A nanobody against an L,D-transpeptidase domain

The target was an L,D-TPase catalytic domain-containing protein from Pseudomonadota, and the binder was a 123-residue nanobody.

Target sequence: MAEWIVDAADNLGLPFVIVDKTDARVFVFDAGGRILGAAPALLGVARGDHTVPGIGDREYSDMPPEDRTTPAGRFVAALGRNLRGEDVVWVDYDSAVSLHRVITTQPKERRLQRLATPTPLDNRISYGCINVPARFYEKVVSPAFTGTNGIVYVLPETRSVREVFGSYDVEQWVRHQSVVQAP

Starting nanobody: QVQLVESGGGLVQAGGSLRLSCAASGATLSNYLWTWFRQAPGKEREFVAAVNGLGGVTTYLPSVKGRFTISRDNAKNTVYLQMSSLKPEDTAVYYCGGVRPAGAQYSLSDFYWGQGTQVTVSS

Modelled complex:
């Protein structure tokens, strides 16, 4: 997938991120497709590729678990700040999805432990945002987006790659993704 | 309503230069990702260049890097494409496009697009 993105200039010559929701991993690339780093990630509680209209304007108490997805898509992203003034990479304002440091303010959620397990099965905890280890964010994500936009590709898990991203070669894409994602 | 108007296209001999302009109206364009795309007859629309508003980082299609320069003037809400050392293969309709980061999914249908300006490079 990364080779196709660069060859087609789909990333507009910008750094890019691939979010694999199935394996709960994030991969960060420079504009030329050189991998800068990879890490486990925490995702929205709900499986699925959809977003609910107006979801970003709702209070958390008004978001049932089935609406707490990390939507699939291709997003122009930028560094910014959330409502608490914290530095984040904004992926989609309309759904209030950002890529940010893991949140540890609720110890009962055990987010650091969820990131450390070898399984993606415990990585669904957020309202939709993408949480990564703090050092990974600081050393890889933040520098890649400093002074520039980037493209974030959130891979589908229920819809096809062709439906979400257009004319991909599905067999070649699947084969490349398996090889590239192997650390 | 955001509108983009390209100008500066025309007929030029190979090796010549042109400067394209894209005037925007209906929004302040700071922090937008600004692009130029081109489309030759019978071909898909092809990325040419981009400039972002944060640090002024520019990106280019490899075949035009070193020959084309994208720039922006935020005070005039205008994006430019300076083209030099033009080749016949650069012949296309050139489109200015813009997208607000994190404001929509990246799709060509989510960009604000101009109507295009024809560039013809004769040998």

The site centred on a target strand containing Arg74, Phe75 and Val76, with Tyr93 and the loops around Leu12 and Thr148 nearby. The nanobody's CDR3 met the strand, while its CDR2 and framework met the loops. Numbering ran sequentially along each chain, without an antibody scheme.

All structures and binding changes here were computed, not measured. Each mutant was built on and compared with the template, meaning the best design up to that point.

1. For binding to the target, L33Q, N52S and Y106W together were predicted to be very harmful. In the template, CDR1's Leu33 lay against target Val76, CDR2's Asn52 grazed the Thr148 loop, and CDR3's Tyr106 touched target Leu12, Ile151 and the strand. The mutant could not be placed reliably. Lost hydrophobic contact or an oversized ring may have mattered, but the three effects could not be separated.

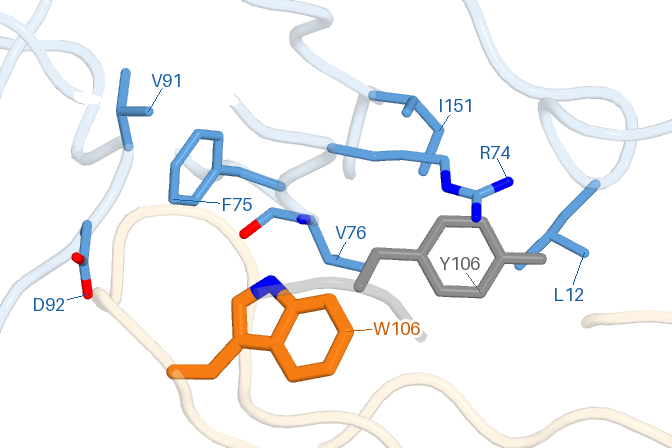
Y106W laid onto the earlier pose near target Leu12, Arg74, Phe75, Val76 and Ile151, with the old side chain gray, the new one orange and target residues blue. Here and below, any dashes link polar atoms that lie close in one sampled model; a bond that most other predictions lack is treated as absent in the text.

2. Next came Y106N, and the predicted verdict was an impaired binder. Tyrosine had offered a broad ring to target Leu12, Phe75, Val76 and Ile151, and had hydrogen-bonded to the backbone of target Asp10. Small, polar asparagine probably could not cover that greasy patch, and no dependable pose emerged.

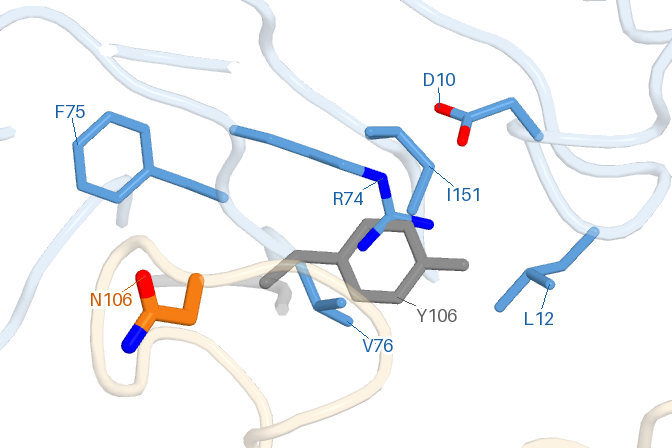
Y106N with target Asp10, Leu12, Arg74, Phe75, Val76 and Ile151.

3. The sequence containing G55S was predicted to bind more loosely. Gly55, in CDR2, had only brushed target Gly147, so contacts explained little of why the mutant's placement became uncertain. The loop may have needed a backbone shape that glycine adopts most easily.

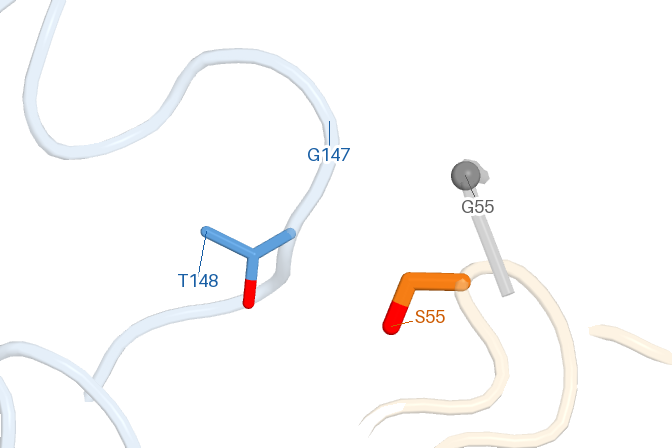
G55S with target Gly147 and Thr148.

4. In the prediction, Y106F was essentially inconsequential. Removing the hydroxyl cost the hydrogen bond to target Asp10, but phenylalanine kept the packing and the backbone pairing with target Arg74. In this pose the ring apparently mattered more than its hydroxyl. The template kept tyrosine.

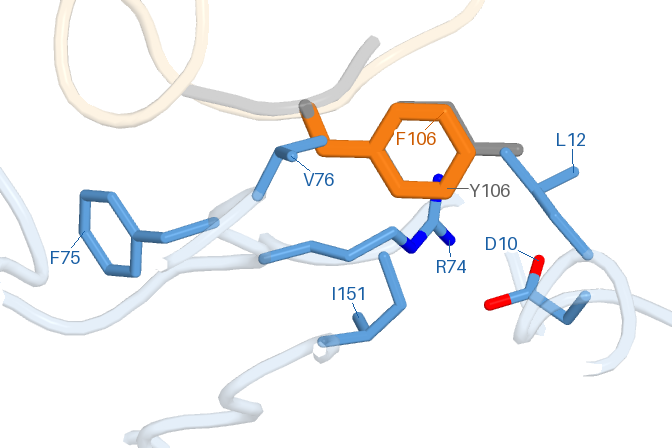
Y106F with target Asp10, Leu12, Arg74, Phe75, Val76 and Ile151.

5. For T59V, the computed verdict was a badly impaired binder. Thr59, in CDR2, had hydrogen-bonded to the backbone of target Leu12 and rested on Gly13 and Leu14. Valine is nearly the same shape but has a methyl in place of the hydroxyl. The failure to find a convincing pose therefore suggested that this hydrogen bond was important.

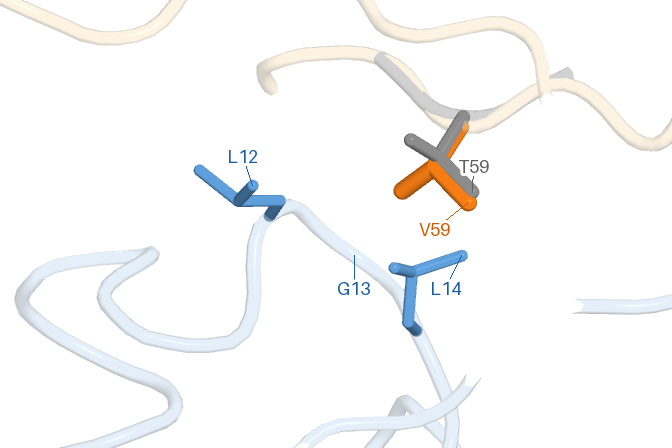
T59V laid onto the earlier pose, with target Leu12, Gly13 and Leu14.

6. With A104L, the nanobody was expected to bind more loosely. Ala104, in CDR3, had no consistent target contact, and the mutant had no trustworthy pose. Contacts gave no explanation, although leucine may have crowded the loop.

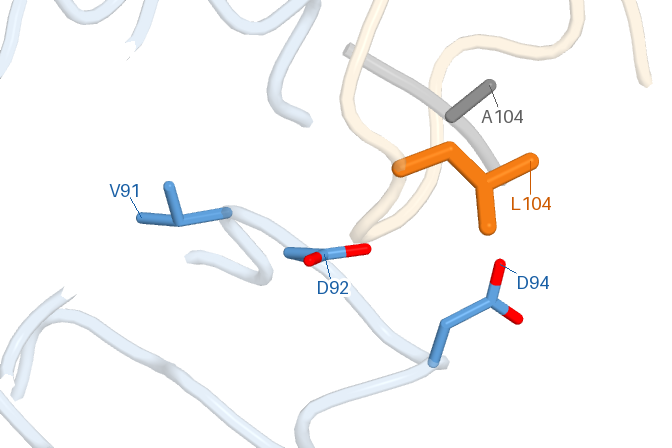
A104L laid onto the earlier pose, with target Val91, Asp92 and Asp94.

7. Q105L was predicted to be beneficial. Gln105, in CDR3, had leaned on target Phe75. Leucine instead packed against target Arg74 and Val76 and paired its backbone with Arg74, and the pose shifted. The nanobody's Gly103 gained a backbone bond to target Val76, Val99 reached that same residue, and Ala104 took over Phe75. Meanwhile, Pro101 left target Val76, and Tyr106 left target Asp10 and Leu12. A hydrophobic side chain here probably helped CDR3 lie along the strand. This mutant became the template.

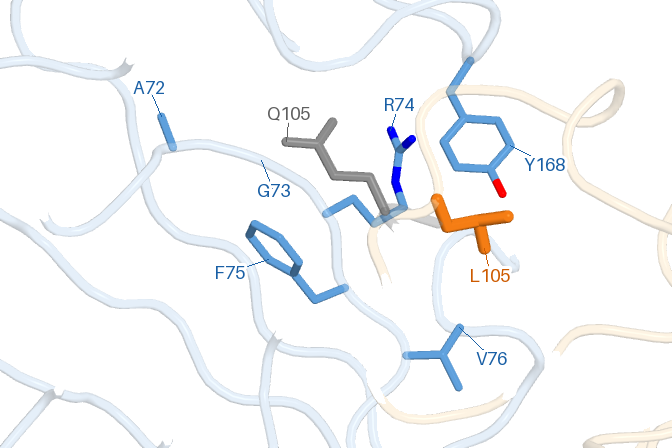
Q105L with target Arg74, Phe75, Val76 and Tyr168.

8. The A102G mutant came out as a severely impaired binder in the prediction. Ala102, in CDR3, had made backbone hydrogen bonds with target Val76 and Tyr93 while packing on Trp90 and Tyr93. Glycine removes the methyl and adds flexibility, and either might explain why no clear pose was found on this template.

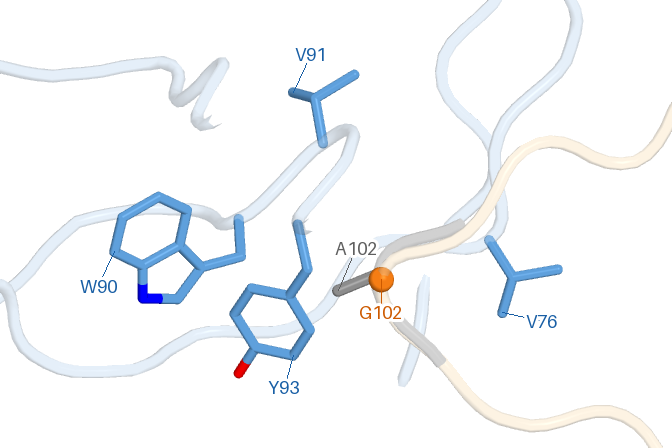
A102G with target Val76, Trp90, Val91 and Tyr93.

9. The sequence containing N52D was modelled as binding more loosely. Asn52 had hydrogen-bonded to the backbone of target Gly147. Aspartate kept the packing on target Thr148 and Asn149, but bonded instead to Thr148 and the backbone of Asn149. It cannot donate a hydrogen bond as asparagine does, and here its new partners apparently did not repay the loss.

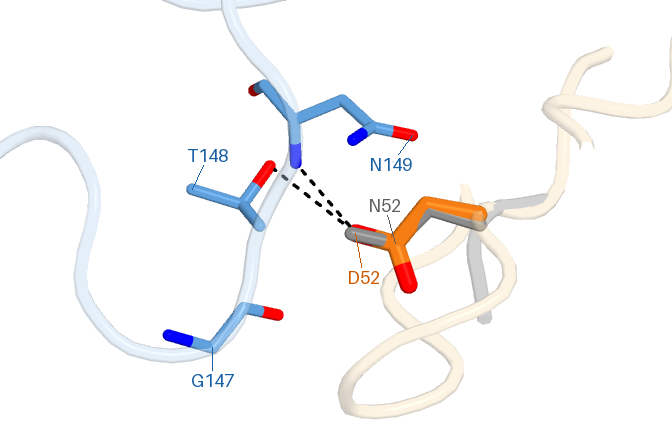
N52D with target Gly147, Thr148 and Asn149.

10. For predicted binding, A104S was harmful. Ala104 now sat against target Phe75, where a methyl probably suited the aromatic ring better than a hydroxyl, and the mutant's position was unresolved. Since leucine had also fared worse on the earlier template, this spot seemed to prefer something both small and nonpolar.

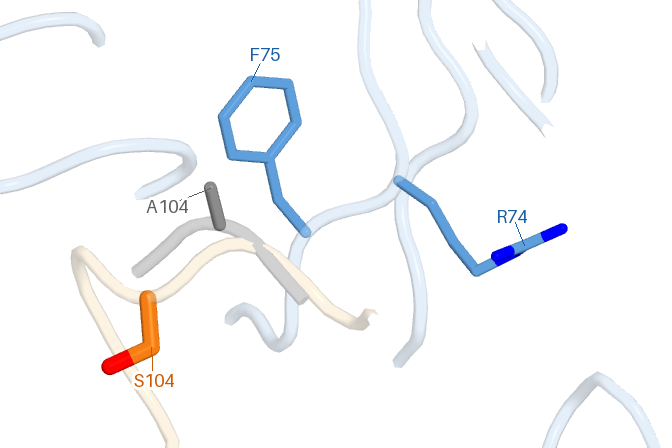
A104S with target Arg74 and Phe75.

11. On S107G, the predicted verdict was a greatly impaired binder. Ser107, in CDR3, had made only glancing contact with target Ser167, hardly enough to account for losing a reliable pose. Extra freedom in the loop was one possible cause.

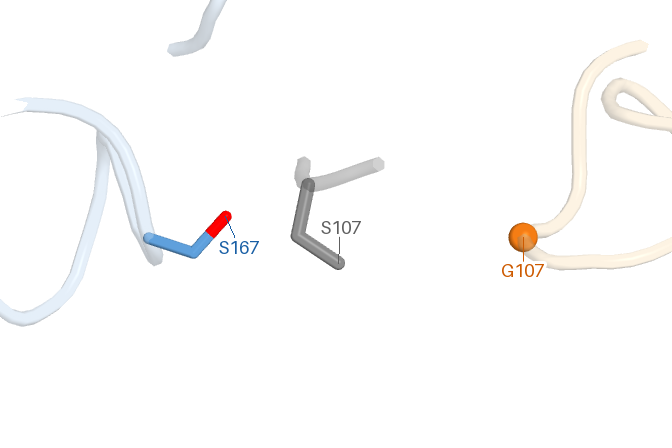
S107G laid onto the earlier pose, with target Ser167.

12. The sequence containing G55P, T59I and A102V was predicted to bind far more loosely, and could not be docked convincingly. Proline constrained CDR2 near target Gly147, isoleucine removed the hydroxyl that bonded to target Leu12, and valine added bulk where alanine had met target Trp90 and Tyr93. Any of these could have contributed.

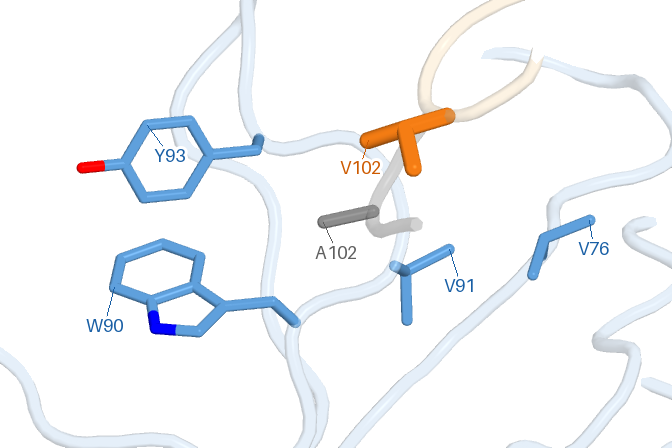
A102V with target Val76, Trp90, Val91 and Tyr93.

13. R100P was computed to be very harmful. Arg100, in CDR3, had scarcely touched target Val76, so contacts alone did not explain the mutant's uncertain placement. Proline removes a positive charge and restricts the backbone, which may have distorted the stretch approaching the target strand.

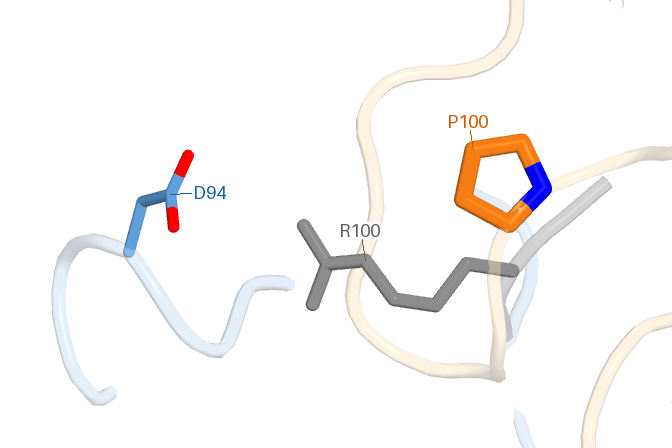
R100P with target Asp94.

14. For V57T, the predicted verdict was an improved binder. Val57, in CDR2, had packed on target Gly147 and Thr148. Threonine kept the Thr148 contact and added a hydrogen bond to the backbone of Gly147. A hydroxyl on a similarly shaped side chain seemed to suit the polar backbone of this loop. The mutation joined Q105L in the template.

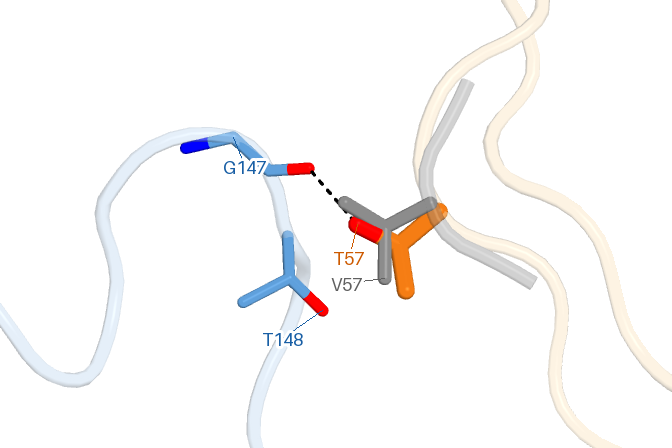
V57T with target Gly147 and Thr148.

15. On this template, the sequence containing G55S was predicted to bind far more loosely. Gly55 had no lasting target contact by now, yet serine again left no credible pose. That pointed, tentatively, to a role in shaping CDR2.

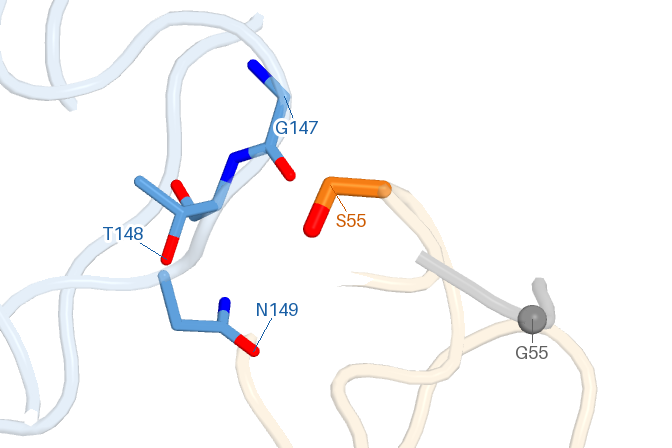
G55S laid onto the earlier pose, with target Gly147, Thr148 and Asn149.

16. Together, N52D, A102G and Y106N were predicted to be highly beneficial. Asp52 gave up asparagine's bond to target Gly147, bonded to Thr148 and Asn149, and touched Leu14. Gly102 lost alanine's packing but kept both backbone bonds. Tyr106 had by then moved onto target Val164, Phe165 and Gly166; Asn106 bonded to the backbone of target Arg74 and paired its own backbone with Gly166 and Ser167. Elsewhere, the nanobody's Asn31 gained a bond to target Asn149 and Leu33 gained packing on Leu12 and Val76, while Phe37 left Leu12 and Thr57 left Gly147 and Thr148. Each mutation had fared worse alone on an earlier template, so the gain probably depended on the combination or the changed background, and none could be credited separately. All three were kept.

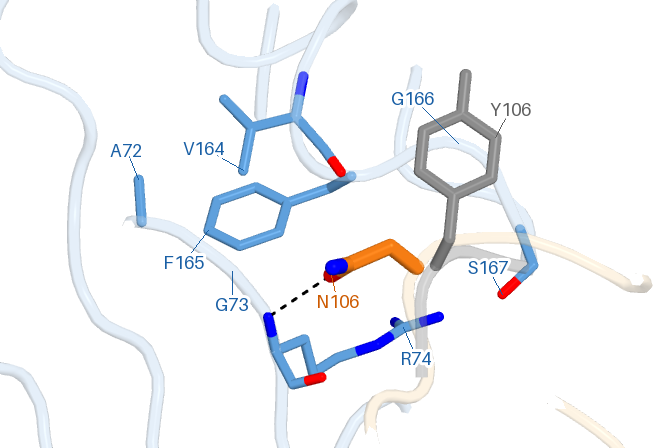
Y106N with target Gly73, Arg74, Val164, Gly166 and Ser167.

That last mutant was the best overall. It carried N52D, V57T, A102G, Q105L and Y106N, had a confidently modelled interface, and was predicted to bind far better than the starting nanobody.

Final sequence: QVQLVESGGGLVQAGGSLRLSCAASGATLSNYLWTWFRQAPGKEREFVAAVDGLGGTTTYLPSVKGRFTISRDNAKNTVYLQMSSLKPEDTAVYYCGGVRPGGALNSLSDFYWGQGTQVTVSS

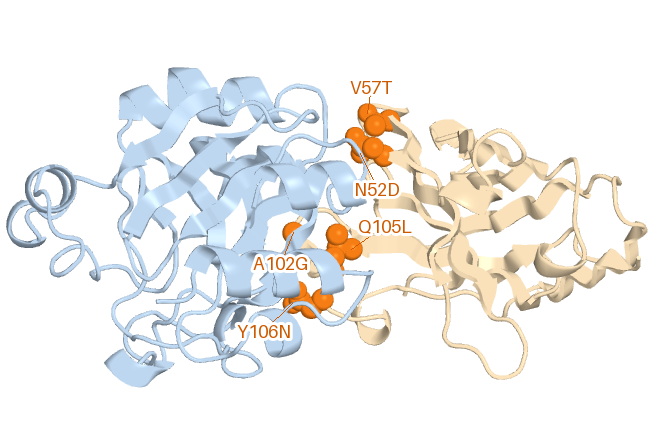
The final complex, with the target pale blue, the nanobody pale orange and side chains that differed from the start as orange spheres.

What, then, did this target want? The predictions favored a CDR3 whose backbone, at positions 102, 103 and 105, paired with target Arg74, Val76 and Tyr93. It was supported by small, nonpolar Ala104 on target Phe75, hydrophobic Leu105 on Arg74 and Val76, and a final salt bridge from Arg100 to target Asp94. Around it, the nanobody's Leu33 and Phe47 covered target Leu12, while Phe37 and Phe111 met target Tyr168. In CDR2, the predictions favored threonine at 57 and 59, and hydrogen bonding from position 52 to the target's Thr148 loop.

They disfavored removing the hydroxyl at nanobody position 59, replacing Gly55 or Ala104, and putting proline at 100 or glycine at 107. Other preferences depended on context: position 106 favored an aromatic ring in the starting pose, and Asp52, Gly102 and Asn106 were favored only as a set, alongside Thr57 and Leu105.